Interviewer: The nanobody covers an acidic strand and nearby loops of a DUF481 domain-containing protein from Flammeovirga.

The target sequence is: MRYLLLLITIFYSYHLQAQILNVEKARLDQGDSVHWVGNIALNYRLINQQIRTQGGGLKTNFARVGKVNDLVLISDLSFLNSEGFDLLQNGFIHGRIEFLKNRKISYEVFSQLQYDQVKGMNERFLIGGNFRYNPIDNDTDHLAIGLGSFYENENWYWEEVTDNETIVTKAQPSIARWNLYITYRSDISDHVFFNFTTYFQSKYSTMDAYRISTVANLNFKISKKLYFNNNFTLWYENQPYVPIDKLNYTIINGIGYNF

The starting nanobody is: EVQLVESGGGVVQPGGSLRLSCAASGFTFSDYYLYWYRQAAGIERELIASITSRGSPFYVDSVKGRFTISRDNSENTMYLQMNSLRAEDTGLYYCASADAANYPYNRRIIDYWGQGTLVTVSS

Co-folded model of the target and the binder:
Amino acid sequence: MRYLLLLITIFYSYHLQAQILNVEKARLDQGDSVHWVGNIALNYRLINQQIRTQGGGLKTNFARVGKVNDLVLISDLSFLNSEGFDLLQNGFIHGRIEFLKNRKISYEVFSQLQYDQVKGMNERFLIGGNFRYNPIDNDTDHLAIGLGSFYENENWYWEEVTDNETIVTKAQPSIARWNLYITYRSDISDHVFFNFTTYFQSKYSTMDAYRISTVANLNFKISKKLYFNNNFTLWYENQPYVPIDKLNYTIINGIGYNF
Amino acid sequence: EVQLVESGGGVVQPGGSLRLSCAASGFTFSDYYLYWYRQAAGIERELIASITSRGSPFYVDSVKGRFTISRDNSENTMYLQMNSLRAEDTGLYYCASADAANYPYNRRIIDYWGQGTLVTVSS
């Protein structure tokens, strides 16, 4: 009973991704009225046992749904610290406006502030625009393909520590990139939901410096009481600015039961 | 006893090539990040290239496109292929290693160093 209640609590936290999907669906609403949809979630924890650990996060998802334009604002900020050592310091704030949302081809402008100190990215700022082609947009399926570009400023920092010195690797690139993305959402059935988005972001002058980011979710309502949720994220950078692994991914699987 | 032994250094003309080797023993090679550092006369030691335990290479800008780092975990050996050598590539080249289980939050601690192998590029 206690462990089942804990599992239910954990899976209620996964409903934040469903809320993000609802904001995206509401953003595509063709109604005449201007309105806001969204959510905000904040958490904090402190564990003071033999090791002191504290952590927290902020997630926001807002959309202003207009007649032909939408505004989206998304934040996801996290930290985790143990005994004064930062184990996780990452997040982003993303804003975008989509113009001509009712057309087969729309366009958008966006800006993002991002950080991920575990991989050495102290900050990333970008601003850009895309054309968005929506070849599939019905009650059950949505496919969009975007192409555009952005300008970015980044700050990277990494250390190798020896007995008598610290050797620092750092970079502050300011470049423009192509931005290609595919996003797909499907209510495959009343019991199976799927979505993914993948980005390909390459340096303008050459294809020798590129990034791939992917987020995918696959969720099963196995029965009225039993569900199985899967999340996958990926970040690949073929030429990092600091001496880190090129491929980073996360796989999260969860199973839950309501009674 | 841990050992890192570099070899392959020598004298070469500008535009030439050399291949450095670093033979390792005394630790589980596949669990370590590996590095090539260079020290020129009167200059502090600098990172040239690294390769992670998962095989991801990294290069500083001054050697990108000219140098290639690799590792052979079955032979416990790391390599540095140096092409299109320039006079400024002259220096003492060190092999180094760091446990991949080191705390990876934007830093690594170098556990072991080699003695170095000399590369001289002169016309």
């Amino acid at each position: 009973m206690r462990y089942l209640l804990l599992l239910i609590t954990i899976f209620y936290s996964y409903h934040l991704q469903a809320q993000i999907l609802n904001v995206e669906k509401a953003r595509l609403d063709q109604g005449d009225s201007v309105h806001w949809v969204g959510n905000i979630a904040l958490n904090y924890r402190l564990i003071n046992q033999q090791i002191r650990t504290q952590g927290g996060g902020l997630k926001t998802n807002f959309a202003r749904v207009g007649k032909v334009n939408d505004l989206v604002l998304i934040s996801d900020l996290s930290f985790l610290n143990s005994e004064g050592f930062d184990l996780l310091q990452n997040g982003f704030i993303h804003g975008r406006i989509e113009f001509l949302k009712n057309r087969k081809i729309s366009y958008e402008v966006f800006s993002q502030l991002q950080y991920d100190q575990v991989k050495g990215m102290n900050e990333r700022f970008l601003i850009g625009g895309n054309f968005r082609y929506n070849p599939i947009d019905n009650d059950t399926d949505h496919l969009a393909i975007g192409l555009g570009s952005f300008y970015e400023n980044e700050n990277w920092y990494w250390e190798e520590v020896t007995d008598n010195e610290t050797i620092v690797t750092k970079a502050q690139p300011s470049i423009a990139r192509w931005n290609l993305y595919i996003t797909y959402r499907s209510d495959i059935s009343d019991h199976v939901f799927f979505n993914f988005t993948t980005y390909f972001q390459s340096k303008y002058s050459t294809m020798d410096a590129y990034r791939i980011s992917t987020v995918a979710n696959l969720n099963f309502k196995i029965s009225k009481k039993l569900y199985f949720n899967n999340n996958f994220t990926l970040w690949y950078e073929n030429q990092p600015y600091v001496p880190i692994d090129k491929l980073n991914y996360t796989i999260i699987n969860g199973i839950g039961y309501n009674f | 006893e841990v050992q890192l032994v570099e070899s392959g250094g020598g004298v070469v003309q500008p535009g030439g090539s050399l291949r450095l080797s670093c033979a390792a023993s005394g630790f589980t090679f596949s669990d370590y990040y590996l590095y090539w550092y260079r020290q020129a006369a009167g200059i502090e030691r600098e990172l040239i290239a690294s390769i992670t335990s998962r095989g991801s290479p990294f290069y500083v800008d001054s050697v990108k496109g000219r140098f290639t780092i690799s590792r052979d975990n079955s032979e416990n050996t790391m390599y540095l292929q140096m092409n299109s050598l320039r006079a400024e590539d002259t220096g003492l080249y060190y092999c180094a290693s760091a446990d991949a289980a080191n705390y990876p939050y934007n830093r690594r601690i170098i556990d072991y160093w080699g003695q170095g192998t000399l590369v001289t590029v002169s016309s």

How should we read what follows?

Designer: Every structure and outcome here is predicted, and none is measured. Numbering is sequential along each chain, with no antibody scheme. Each round changes the nanobody and compares it with the current lead.

Interviewer: What about arginine in place of Thr52, which hydrogen-bonds to target Asp245, and aspartate in place of Asn106, which contacts target Trp158 and Glu159?

Designer: Predicted binding is greatly reduced, so both are dropped. No reliable pose emerges to explain why, and either change could be responsible.

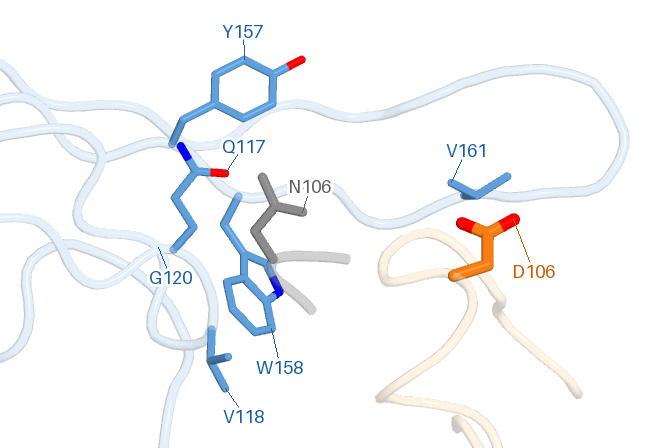
Aspartate in place of Asn106, overlaid on the earlier pose near target Gln117 and Trp158, with the old side chain gray, the new orange and target residues blue. In every panel, a dashed line is a polar contact in that particular model; the text follows the consensus of the predictions, so the two can differ.

Interviewer: And glutamate in place of Pro57, which rests against target Lys246, with isoleucine in place of Tyr105, which touches target Asp86 and hydrogen-bonds to Gln117?

Designer: A predicted gain, and both are kept. Glu57 only grazes Lys246, while Ile105 adds target Leu87, Leu88 and Val118 to its neighbours. Hydrophobic packing may outweigh the lost hydrogen bond, though neither change is isolated.

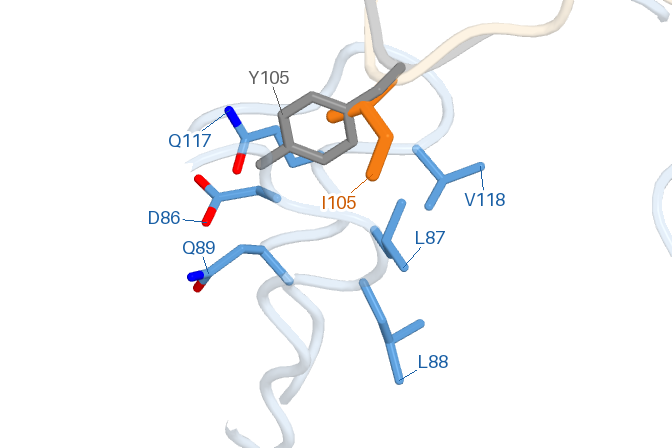
Isoleucine in place of Tyr105, beside target Leu87, Leu88 and Val118.

Interviewer: What of arginine in place of Ile109, which brushes target Val161?

Designer: Predicted binding is essentially unchanged, so isoleucine stays. Arginine forms a salt bridge with target Asp163, perhaps worth little because water competes for both charges.

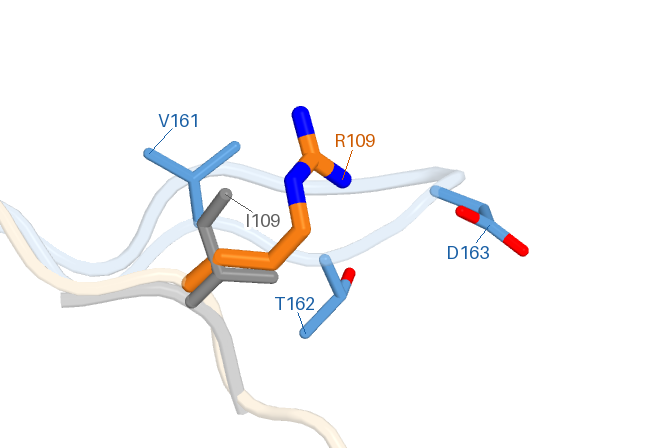
Arginine in place of Ile109, near target Val161 and Asp163.

Interviewer: And tyrosine in place of Asn106, which touches target Trp158 and makes backbone hydrogen bonds with Gln117 and Glu159?

Designer: It is predicted to be harmless, but isn't adopted. Tyrosine adds packing against target Tyr157 and Glu159 and preserves the backbone bonds, which may matter more.

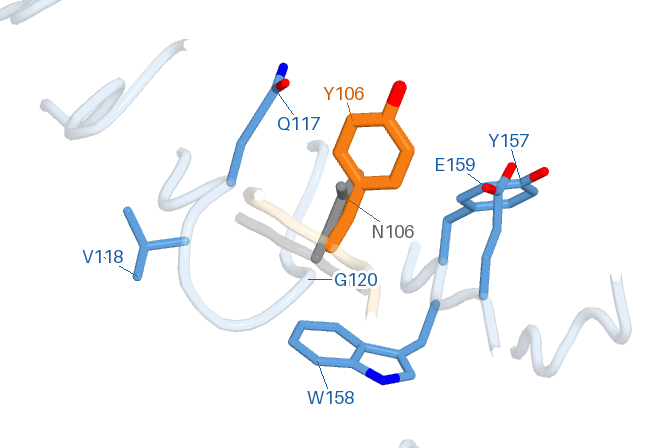
Tyrosine in place of Asn106, beside target Tyr157, Trp158 and Glu159.

Interviewer: How about tryptophan in place of Glu57, which hardly reaches target Lys246?

Designer: A large predicted loss, so glutamate remains. The ring does lie against Lys246, but a flexible, negative side chain probably suits that positive neighbour better.

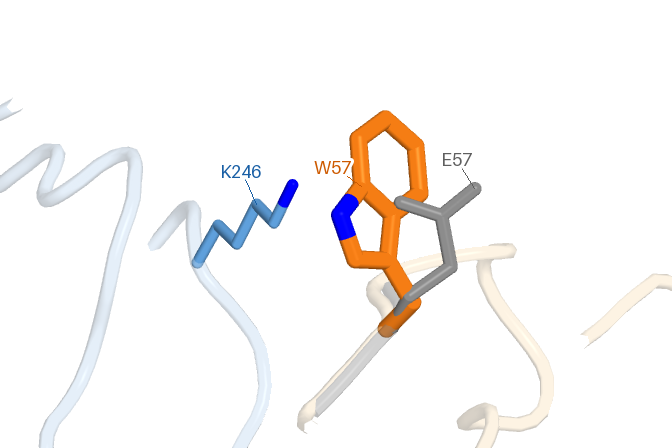
Tryptophan in place of Glu57, beside target Lys246.

Interviewer: And threonine in place of Pro104, which skims target Trp158?

Designer: This better predicted binder becomes the current lead. Threonine makes no lasting target contact, although binder Thr52 now meets target Ile244. Removing proline's constraint may let CDR3, the third binding loop, settle better.

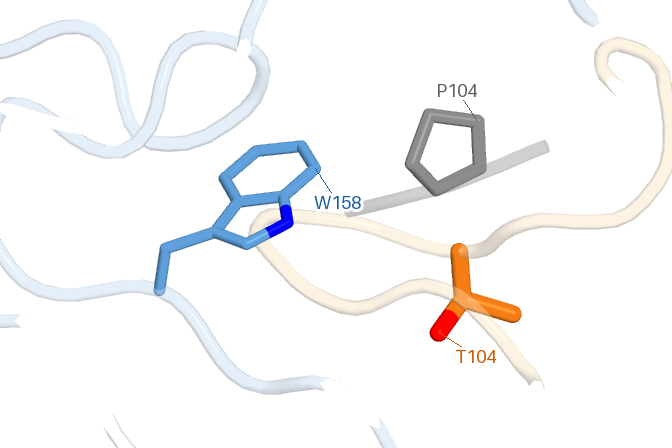
Threonine in place of Pro104, near target Trp158.

Interviewer: What about valine in place of Tyr35, which lies against target Glu160, with arginine in place of Asn106, still contacting target Gln117, Trp158 and Glu159?

Designer: Predicted binding is improved, and both carry forward. Val35 scarcely reaches Glu160, while binder Tyr33 moves its hydrogen bond there from target Asp245. Arg106 adds contact with target Tyr157. Either rearrangement might help.

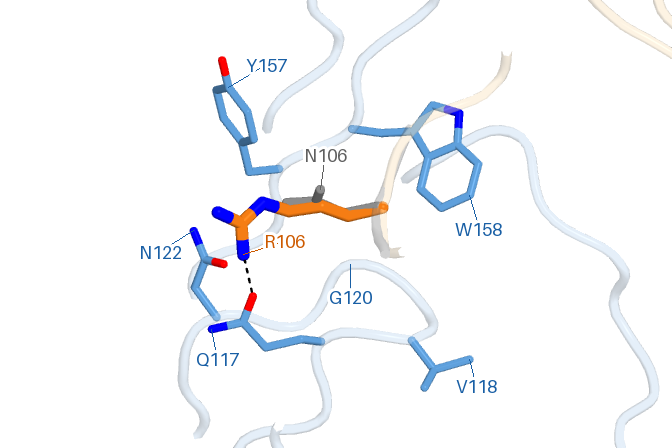
Arginine in place of Asn106, beside target Gln117, Tyr157 and Trp158.

Interviewer: And threonine in place of Ile110, which lies along target Glu160, Val161 and Thr162?

Designer: That is predicted to be harmful, so isoleucine stays. The backbone bond to Val161 survives, but packing shrinks to Thr162, and binder Tyr37 loses its hydrogen bond to Glu160. The larger, nonpolar side chain probably covers this strand better.

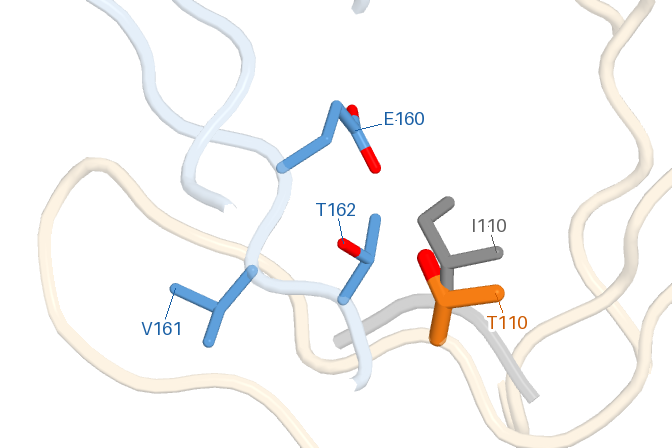
Threonine in place of Ile110, along target Glu160, Val161 and Thr162.

Interviewer: What of glycine in place of Ser50, which grazes target Pro243, and lysine in place of Arg106, which contacts target Gln117 and Tyr157 through Glu159?

Designer: A poorer predicted binder, so neither is kept. Lysine retains those partners and hydrogen-bonds to target Asn122, while glycine has no stable contact. Glycine might loosen the second binding loop, CDR2, but the cause is unresolved.

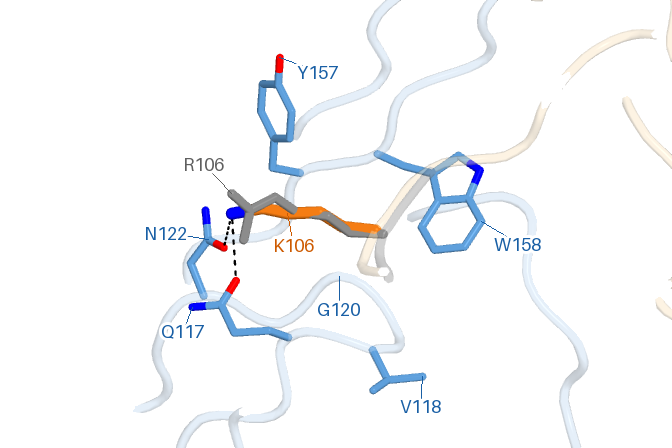
Lysine in place of Arg106, near target Gln117, Asn122 and Trp158.

Interviewer: And proline in place of Glu57, at the edge of target Lys246, with arginine in place of Ile105, which covers the target's Leu87, Leu88 and Val118?

Designer: Predicted binding is reduced, and the current lead stands. Proline touches Lys246 again. Arginine forms a salt bridge with target Asp86 but leaves the hydrophobic patch. Losing that packing or the glutamate could explain it.

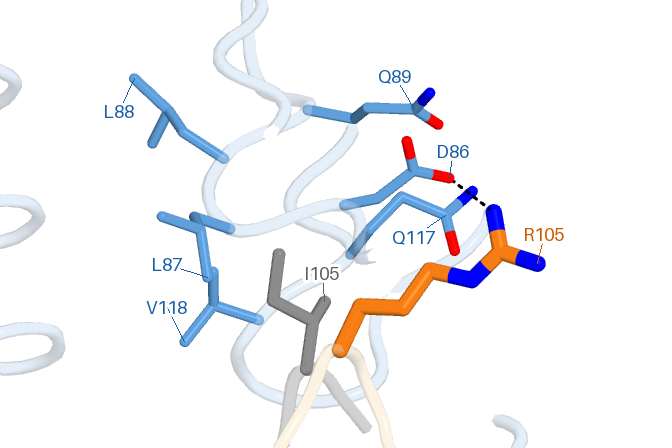
Arginine in place of Ile105, near target Asp86, Leu87 and Leu88.

Interviewer: How about phenylalanine in place of Ile105, on that same patch?

Designer: Predicted binding is about the same, and isoleucine stays. The ring contacts target Leu87, Leu88 and Gln117, though not Asp86 or Val118. Covering the leucines may be enough.

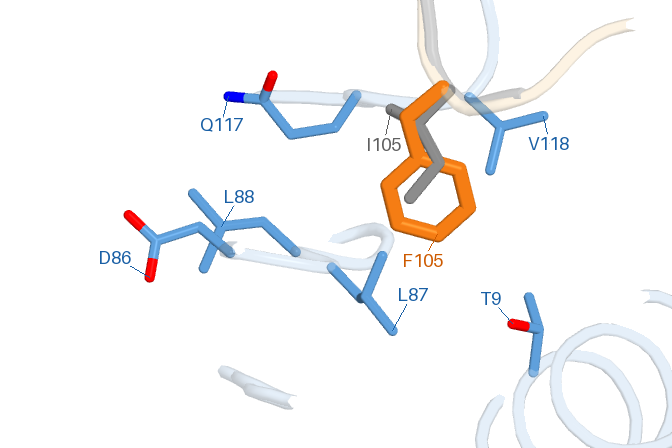
Phenylalanine in place of Ile105, beside target Leu87, Leu88 and Gln117.

Interviewer: And glycine in place of Arg106, which hydrogen-bonds to target Gln117 and leans on Tyr157 and Trp158?

Designer: It is predicted to be harmless, though not adopted. The packing disappears, but glycine makes backbone bonds with target Gln117, Val118 and Glu159. This suggests the position works mainly through its backbone.

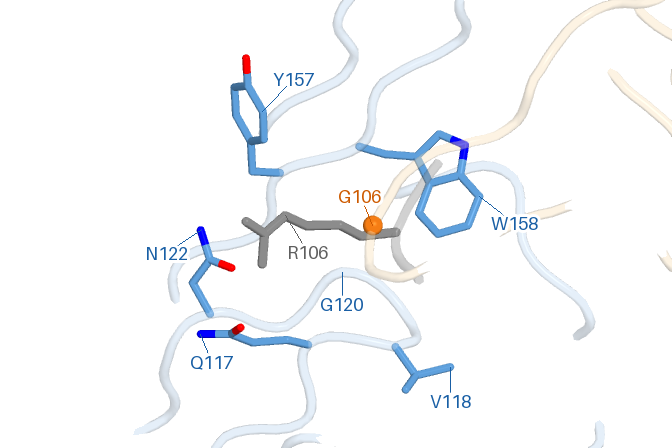
Glycine in place of Arg106, near target Gln117, Val118 and Trp158.

Interviewer: What about lysine in place of Thr52, hydrogen-bonded to target Asp245, and lysine in place of Ile109, now resting on target Val161?

Designer: A large predicted loss, so both are discarded. Lys52 forms a salt bridge with Asp245 while binder Arg54 loses its own, and Lys109 hardly meets Val161. Both rounds with a long, positive residue at 52 fare badly, suggesting crowding, though neither isolates it.

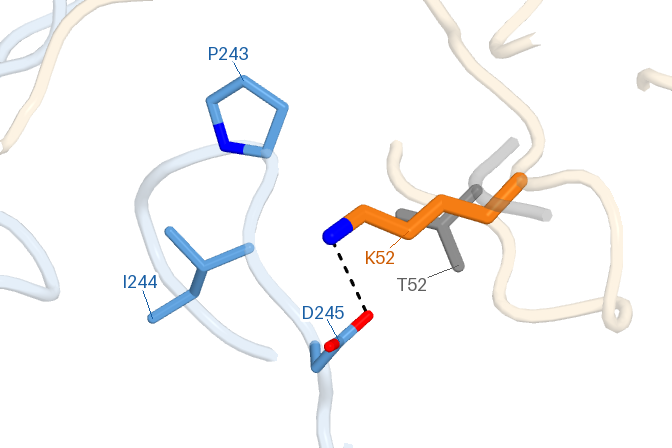
Lysine in place of Thr52, beside target Ile244 and Asp245.

Interviewer: And threonine in place of Phe58, which spans target Thr169 and Pro240 through Pro243?

Designer: Predicted binding is reduced, so phenylalanine remains. Threonine hydrogen-bonds to the target's Val242 backbone but touches only Val242 and Pro243. That apparently cannot replace the ring's broad packing.

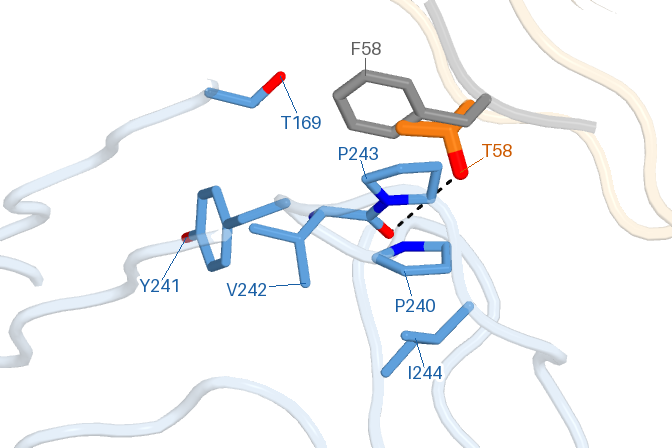
Threonine in place of Phe58, near target Tyr241, Val242 and Pro243.

Interviewer: What of serine in place of Tyr33, which contacts target Glu160 and Pro243, with arginine in place of Ile109, against target Val161?

Designer: Neither a predicted gain nor a loss, so the current lead stays. Both positions largely lose contact. Binder Glu57 gains a salt bridge with target Lys246, and binder Tyr37 and Tyr103 add packing, which may compensate.

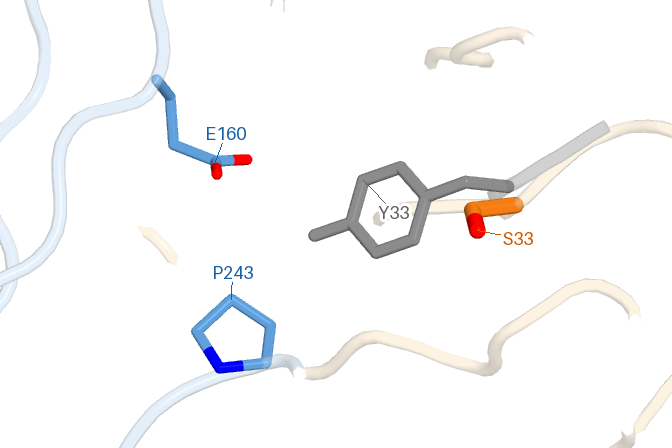
Serine in place of Tyr33, near target Glu160 and Pro243.

Interviewer: And lysine in place of Ser50, just reaching target Pro243, with glutamate in place of Phe58, spread over the same loop?

Designer: A far poorer predicted binder, and neither is kept. There is no dependable pose, so it is only an inference that charges suit this largely nonpolar stretch badly.

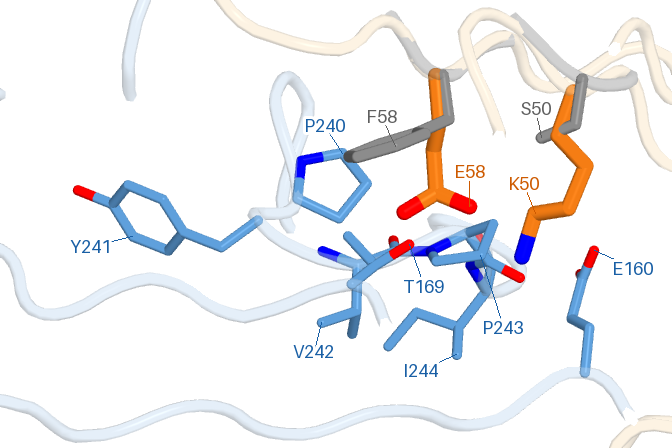
Glutamate in place of Phe58 and lysine in place of Ser50, overlaid on the earlier pose near target Pro240 through Ile244.

Interviewer: Which design comes out best?

Designer: The one carrying Val35, Glu57, Thr104, Ile105 and Arg106. It is a far better predicted binder than the start, with a confidently modelled interface.

Its sequence is: EVQLVESGGGVVQPGGSLRLSCAASGFTFSDYYLVWYRQAAGIERELIASITSRGSEFYVDSVKGRFTISRDNSENTMYLQMNSLRAEDTGLYYCASADAANYTIRRRIIDYWGQGTLVTVSS

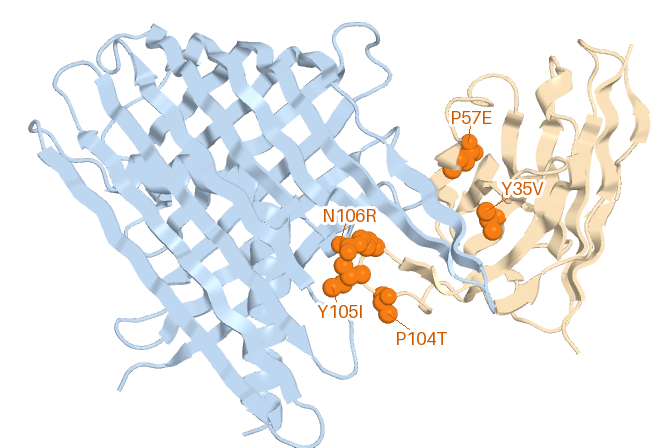
The final complex, with the target pale blue, the binder pale orange and side chains that differ from the start as orange spheres.

Interviewer: So what does this target want from a binder?

Designer: The predictions favor nonpolar packing: isoleucine or phenylalanine at binder position 105 on target Leu87 and Leu88, Phe58 across the target's Pro240 loop, and Ile110 along its acidic strand. CDR3 pairs its backbone with that strand, and position 106 tolerates very different side chains. The favored designs also keep a small, polar Thr52 with Arg54 at target Asp245, glutamate at 57 near target Lys246, and threonine rather than proline at 104.

The predictions argue against tryptophan at 57 and threonine at 58 or 110. Less certainly, because the changes come in pairs, they disfavor long, positive residues at 52 and charges at 50, 58 or 105. A new salt bridge alone is no reason to expect tighter binding.